Student: Which surface of the target, the phosphatase KdsC from Gammaproteobacteria, does this 76-residue minibinder cover?

Target: MSTDELSHRLAAVQLAAFDIDGVFTDGRFYLSDAGVESKAFCTLDGYGIRRALDAGIAVAVISGRQSRAVEIRMAELGVQHVYLGCKDKVAVFETLLAQLKLQASQCAYTGDDVPDLPLLRRAGIAIAVANAHPQVVAECDFVTQWRGGYGAVRDVCDRLLAARDQPAPA

Starting binder: VEESKEEFEEDLEARFEFIRKVKELLKLARRPALGEDFRELLEKMRELYMENYGPEMAEIKVEYFKEDVKEYKRRQ

Computed backbone of the complex, before any changes:
Amino acid sequence: MSTDELSHRLAAVQLAAFDIDGVFTDGRFYLSDAGVESKAFCTLDGYGIRRALDAGIAVAVISGRQSRAVEIRMAELGVQHVYLGCKDKVAVFETLLAQLKLQASQCAYTGDDVPDLPLLRRAGIAIAVANAHPQVVAECDFVTQWRGGYGAVRDVCDRLLAARDQPAPA
Amino acid sequence: VEESKEEFEEDLEARFEFIRKVKELLKLARRPALGEDFRELLEKMRELYMENYGPEMAEIKVEYFKEDVKEYKRRQ
């Protein structure tokens, strides 16, 4: 795939879908003796998500892990498509595409680890975060400049928006 | 400061090239007749991540690369 082709495909994205752990976060979370989980989110990502939503890009999060912290953060950002505790992320993704009347070619998915590979292979644009497993990087269309939890999601949003600002080919 | 078309294209090319280099190193490490120094491949992976992401990331990804190759060889 050429960089011109990648630029064109980025400009066509209407749905940006993300994993949470290792993507919005650095892959770490804190678990108390009482089983209370907490996570650290990046404020750069929040701004990126708001800009993407304001530009009309739908945003979804698809995670295999239940988390109240994620529910709170996504609600705060205005993300309407929040799927947690997923056993089959690909099935959730296909249902979401049908709901939004989108093709996979109009979706970017960002992941960090081997369990993300089935969904990365189904998305029109597969994106690895900087901290991703090398096997995941090898199957993606591009890699973020910043790590998960340190601006990776912001980088994705910035690149999607920048692609929309590029002149159309003659 | 807005990004020029040239800057945007150069950025995408750099990200794409990084992926090509990771693919090549994985492919070389997985060959059945790996007669080349596996340590040399590890060092090339380290250098690639060092150049792009710094020393902490380089060490983490070298360990992932080692584990990936071990798992692949175990399956053969």
């Amino acid at each position: 795939m050429s960089t011109d082709e990648l630029s064109h495909r980025l400009a066509a994205v209407q749905l940006a879908a993300f994993d949470i752990d290792g993507v919005f976060t650095d892959g770490r979370f804190y678990l108390s003796d009482a089983g209370v989980e907490s996570k650290a989110f990046c404020t750069l990502d929040g701004y990126g998500i708001r800009r993407a939503l304001d530009a009309g890009i739908a945003v979804a999060v698809i995670s295999g892990r239940q988390s109240r912290a994620v529910e709170i953060r996504m609600a705060e950002l205005g993300v309407q498509h929040v799927y947690l505790g997923c056993k089959d992320k690909v099935a959730v993704f296909e249902t979401l595409l049908a709901q939004l009347k989108l093709q996979a070619s109009q979706c970017a998915y960002t992941g960090d680890d081997v369990p993300d590979l089935p969904l990365l292979r189904r998305a029109g644009i597969a994106i690895a975060v900087a901290n991703a497993h090398p096997q995941v990087v090898a199957e993606c269309d591009f890699v973020t400049q910043w790590r998960g939890g340190y601006g990776a999601v912001r980088d994705v949003c910035d690149r999607l928006l920048a692609a929309r600002d590029q002149p159309a080919p003659a | 400061v807005e990004e020029s078309k040239e800057e945007f294209e150069e950025d995408l090319e750099a990200r794409f090239e990084f992926i090509r280099k990771v693919k090549e190193l994985l492919k070389l490490a997985r060959r059945p007749a790996l007669g080349e120094d596996f340590r040399e491949l590890l060092e090339k992976m380290r250098e690639l991540y060092m150049e792009n992401y710094g020393p902490e990331m380089a060490e983490i990804k070298v360990e992932y690369f080692k584990e990936d190759v071990k798992e692949y060889k175990r399956r053969q």

Tutor: It covers the target's N-terminal helix, the loops and short helix from A130 to R147, and the stretch from D155 to Q166. All structures and outcomes here are computed, not measured. Each candidate is made from and compared with the template, the best design so far.

Student: What does F18->I do? The binder's F18, in its first helix, rests against the target's V137 and V143.

Tutor: The candidate comes out far behind in the prediction, with no reliable placement on the target. Isoleucine is also hydrophobic, but may be too short to cover both valines as the ring does.

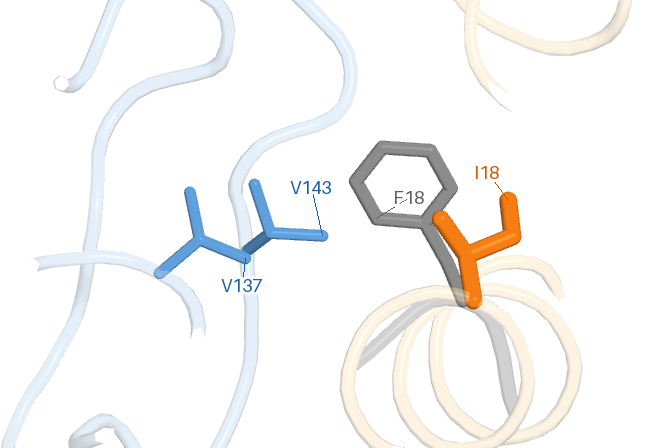
F18->I by the target's V137 and V143, with the old side chain gray, the new one orange and target residues blue. The close-ups each come from a single predicted structure, whose polar contacts are dashed; only those that persist from model to model count as bonds in the text.

Student: And E9->A? In the same helix, E9 sits near the target's D4, another negative charge.

Tutor: The modelled interface deteriorates sharply, and the binder's position becomes uncertain. Removing a repulsion ought to help, so the contacts don't explain this.

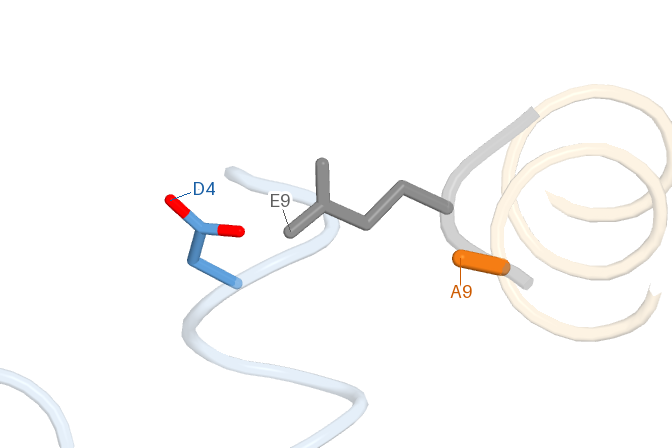
E9->A beside the target's D4.

Student: L26, farther along that helix, only grazes the target's P134, Q135 and A138. What about L26->V?

Tutor: It is much less likely to bind, by the model, which finds no convincing arrangement. Such light contact hardly accounts for that, though valine's weaker preference for helices may contribute.

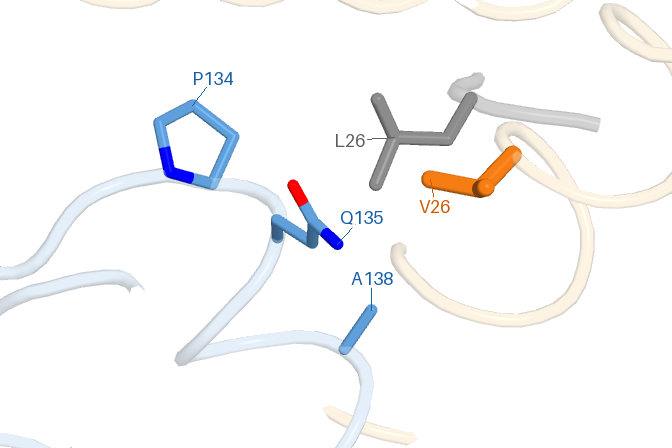
L26->V near the target's P134, Q135 and A138.

Student: How does E56->N fare? E56, in the third helix, forms a salt bridge with the target's R147.

Tutor: It is expected to reduce affinity greatly, and no dependable complex emerges. Asparagine is shorter and neutral, so losing the charge pairing is a plausible cause.

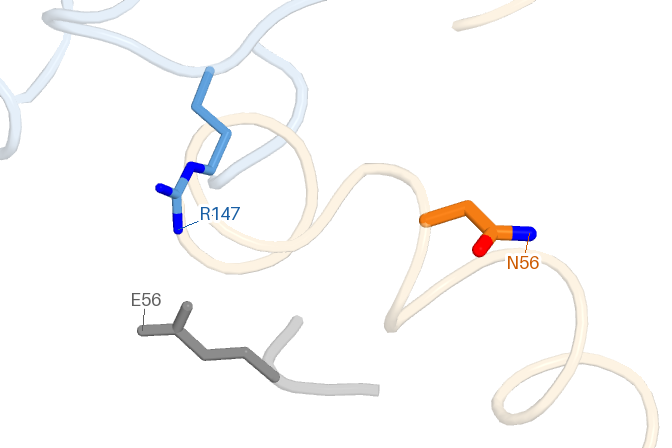
E56->N next to the target's R147.

Student: What about L12->K/I19->K in the first helix? L12 touches the target's S7 and L10, while I19 lies against its V137, D141 and F142.

Tutor: The pair falls far behind in the prediction, without a settled binding mode. Burying charges against largely nonpolar patches is probably costly, but neither mutation can be blamed individually.

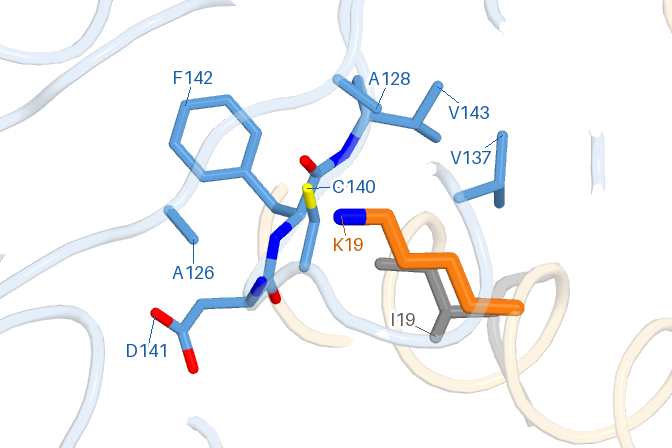
I19->K among target residues including V137, D141, F142 and V143.

Student: Y53, in the second helix, contacts the target's A130 and hydrogen bonds to its T144 backbone. What happens with Y53->E?

Tutor: By the model, binding becomes much less likely, and the binder has no clear position. Glutamate probably cannot replace the ring's packing, and it lacks the hydroxyl that can donate a hydrogen bond.

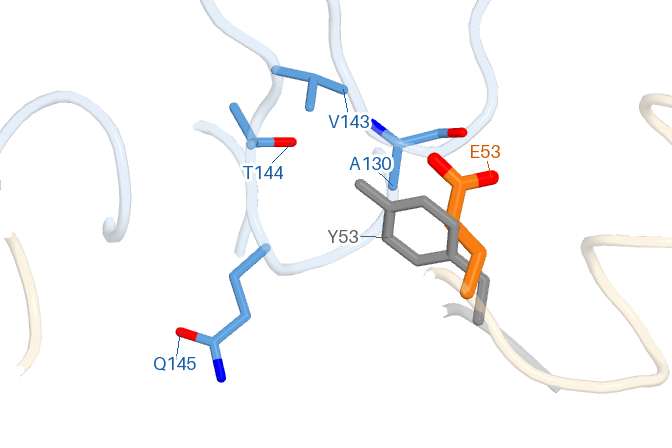
Y53->E with the target's A130, V143, T144 and Q145.

Student: And F8->R? Early in the first helix, F8 nestles against the target's R159, A162, A163 and Q166.

Tutor: The modelled interface deteriorates badly, leaving no trustworthy structure. An aromatic ring suits the alanines and the nonpolar stem of R159, whereas another arginine may be repelled.

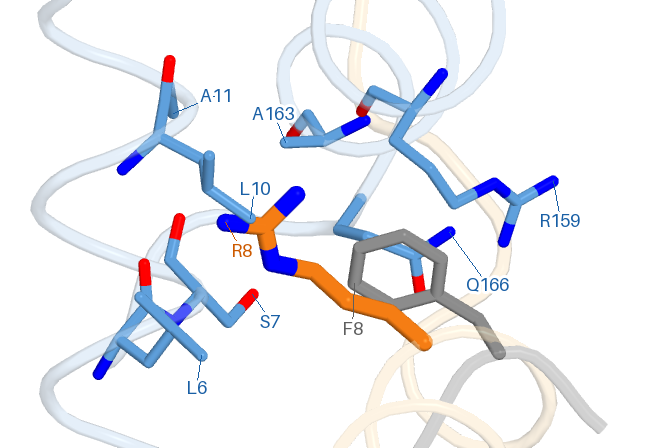
F8->R near target residues including R159, A163 and Q166.

Student: V22, also in the first helix, meets the target's P134 and V137. How does V22->F do?

Tutor: A large drop in affinity is expected, and the docking is unresolved. Valine may already fill this space, leaving no room for a ring.

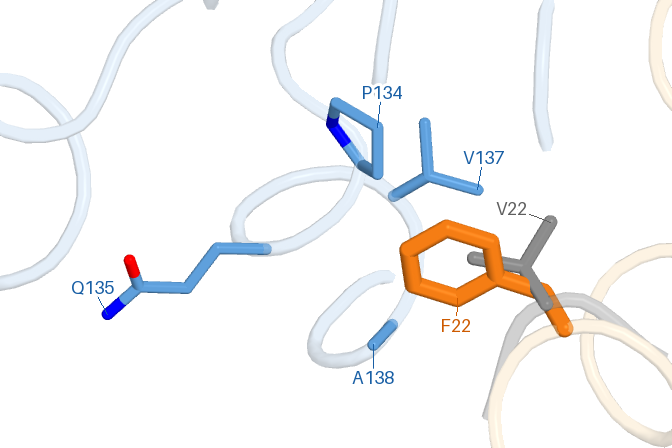
V22->F facing the target's P134, Q135, V137 and A138.

Student: What about L12->D/R15->Q? L12 touches the target's S7 and L10. One turn along, R15 lies against the target's F142 and like-charged R159, hydrogen bonds to the V143 backbone and forms a salt bridge with D155.

Tutor: This candidate comes out far behind, with no firm predicted placement. It puts a charge at a hydrophobic contact and removes the partner of D155. Either could be responsible.

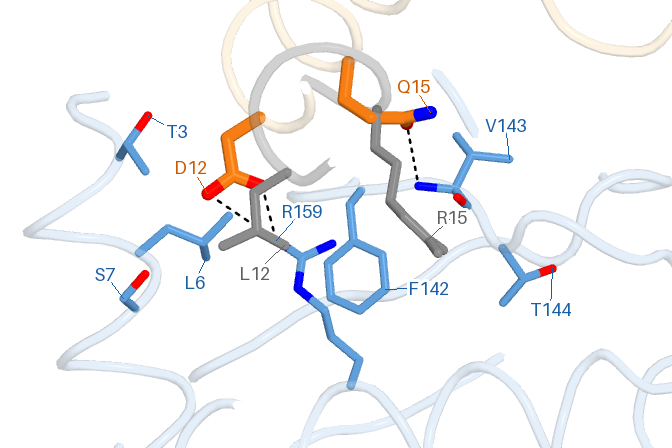
L12->D/R15->Q with target residues including S7, F142, V143 and R159.

Student: And F16->L? This first-helix phenylalanine touches the target's M1.

Tutor: It comes out ahead in the prediction and becomes the template. L16 contacts the target's M1, T3 and L6, and the binder's L12 now reaches L6 too. The smaller, flexible side chain may let the two helices fit together more closely.

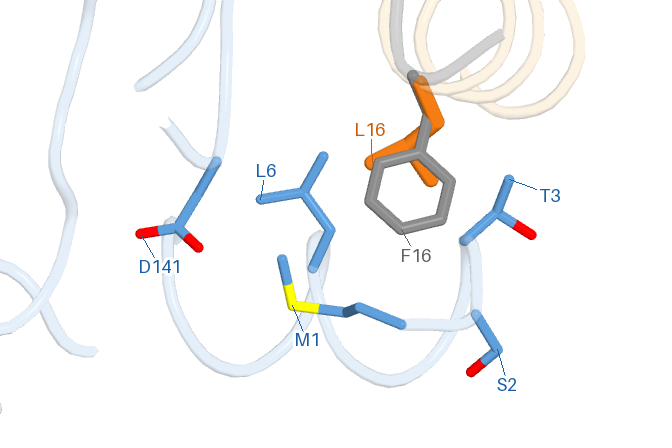
F16->L by target residues including M1, T3 and L6.

Student: What does E9->R/D37->E do? E9 is the glutamate near the target's D4, and D37, in the second helix, has no lasting target contact.

Tutor: The modelled interface improves, and both mutations are carried forward. R9 forms a salt bridge with the target's D4 and touches T3. E37 makes no lasting contact either, and the binder's L16 loses touch with M1. Turning repulsion into attraction, which alanine could not do, is the likely reason, although the mutations are not assessed separately.

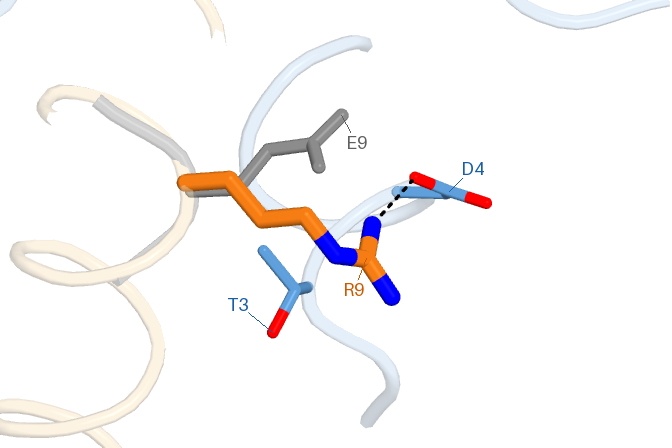
E9->R beside the target's T3 and D4.

Student: How about V22->F/K23->I? V22 sits against the target's P134 and V137, and its neighbor K23 against A138.

Tutor: The prediction puts it far behind the template and cannot place it reliably. V22->F alone does likewise on the starting design, so crowding by the ring could suffice. The effect of K23->I remains unknown.

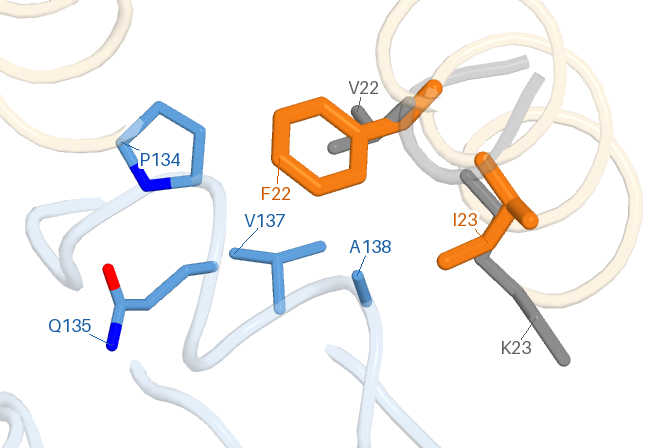
V22->F/K23->I with the target's P134, Q135, V137 and A138.

Student: And F8->R/Y64->L? F8 lies against the target's R159, A162, A163 and Q166, while Y64, in the third helix, covers its H133 and P134.

Tutor: Binding is far less likely, by the model, and no credible complex forms. Leucine gives up a ring well suited to histidine and proline, but the earlier result with F8->R alone means Y64->L need not be the cause.

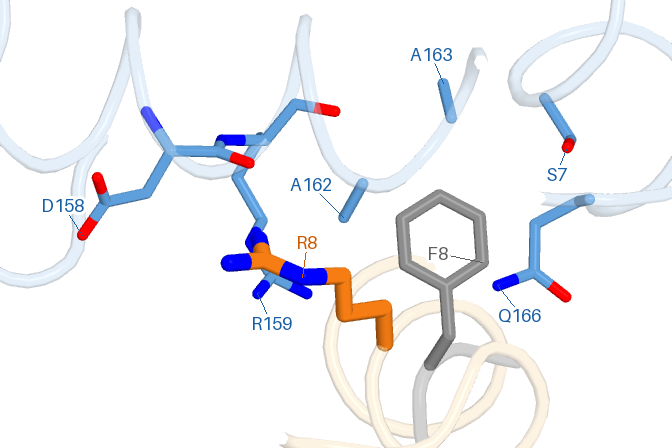
F8->R by target residues including R159, A162, A163 and Q166.

Student: M57, in the third helix, leans on the target's N131 and R147. What happens with M57->L?

Tutor: The modelled interface deteriorates severely, and the binder's orientation is left in doubt. Unbranched methionine may thread between these side chains in a way leucine cannot.

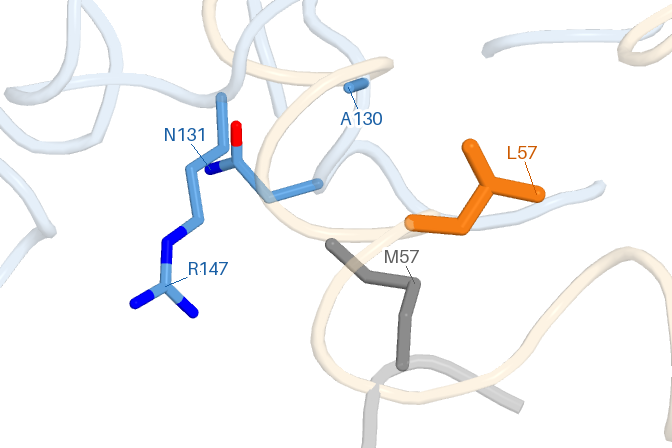
M57->L near the target's A130, N131 and R147.

Student: What about E13->T? In the template, this first-helix glutamate hydrogen bonds to the target's T3.

Tutor: It is expected to reduce affinity substantially, with no well-defined complex. Threonine may be too short to keep that bond, and it is less comfortable in a helix.

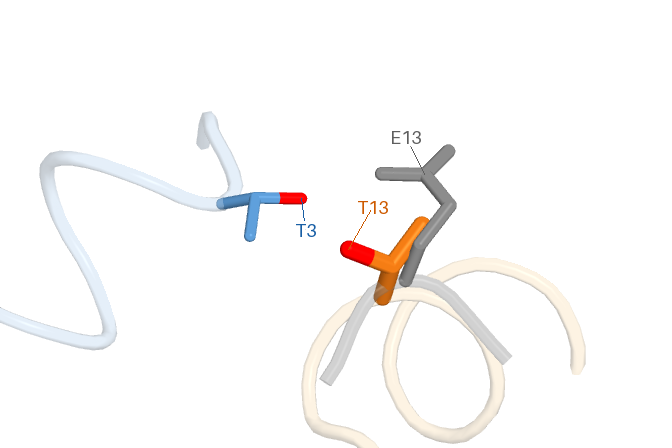
E13->T next to the target's T3.

Student: And K61->Q? From the third helix, K61 touches the target's N131 and hydrogen bonds to its backbone.

Tutor: This candidate comes out far ahead in the prediction and becomes the template. Q61 hydrogen bonds to the target's backbone at both N131 and A132. Its amide can donate and accept, which probably suits this loop better than lysine's charged tip, a donor only.

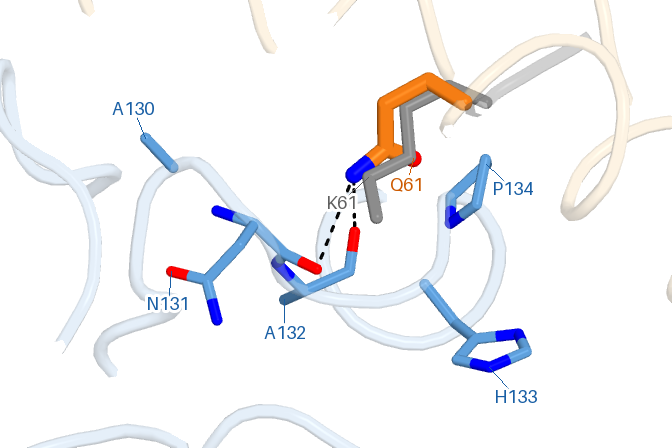
K61->Q along the target's A130 to P134.

Student: D11, in the first helix, forms a salt bridge with the target's R159. How does D11->Y fare?

Tutor: The prediction is about level, so the template stays. Y11 lies against the target's F142, Q145 and R159, and hydrogen bonds to D155 and to the side chain and backbone of Q145. However, the R159 salt bridge goes, and the binder's R15 loses its bonds to V143 and D155, along with its closeness to the charge of R159. Gains and losses seem to cancel.

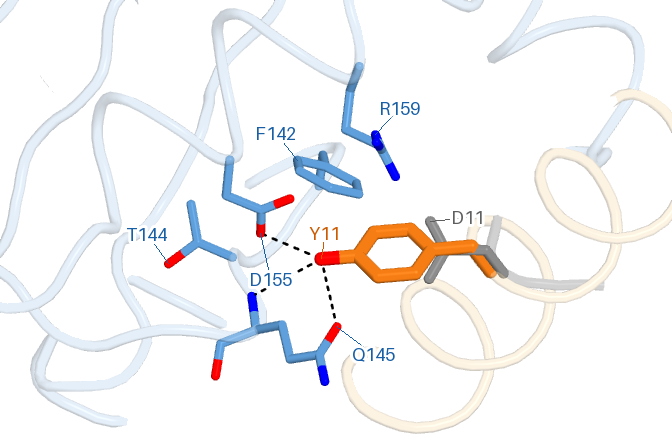
D11->Y among the target's F142, T144, Q145, D155 and R159.

Student: What about L12->Y? L12 now touches the target's T3, L6, S7, L10 and F142.

Tutor: It is much less likely to bind, by the model, and lacks a dependable position. This snug, largely hydrophobic site probably cannot take a bulky ring with a polar tip. A need for leucine's size and nonpolar character would also fit the lysine and aspartate candidates.

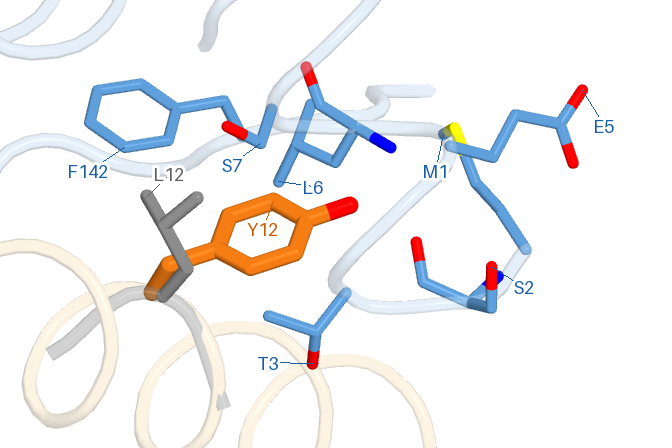
L12->Y by target residues including T3, L6, S7 and F142.

Student: Which design is best overall?

Tutor: The one carrying E9->R/F16->L/D37->E/K61->Q. It comes out far ahead of the start in the prediction, with a confidently modelled interface.

Final binder: VEESKEEFREDLEARLEFIRKVKELLKLARRPALGEEFRELLEKMRELYMENYGPEMAEIQVEYFKEDVKEYKRRQ

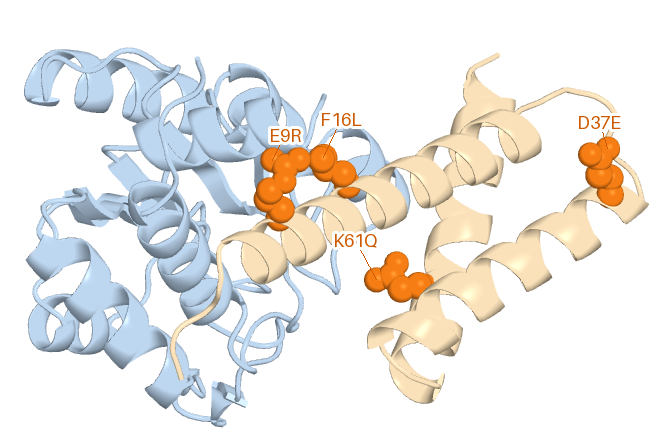
The final complex, with the target pale blue, the binder pale orange and side chains that differ from the start as orange spheres.

Student: So what does this target want from a binder?

Tutor: The predictions favor a closely fitted hydrophobic face on the binder's first helix. That means aromatic F8 against the target's R159 to Q166, leucines at 12 and 16 against its N-terminal helix, and F18, I19, small V22 and L26 along its P134 to V143 stretch. From the other helices, they favor Y53 by the target's T144 and flexible M57 by R147.

Among polar contacts, they favor glutamine at binder position 61 for the target's loop backbone, E13 by T3, and probably arginine at 9 opposite D4. E56 is worth keeping, although its salt bridge is not seen in the final model. Position 11 accepts aspartate or tyrosine. The binder's R15, I19, K23 and Y64 all contact the target, but change only alongside other mutations, so their individual importance is uncertain.

The predictions argue against charges on the hydrophobic face, larger rings at 12 or 22, and shorter replacements at 13, 18, 26, 53 or 56. Even conservative swaps such as M57->L can cost the predicted fit.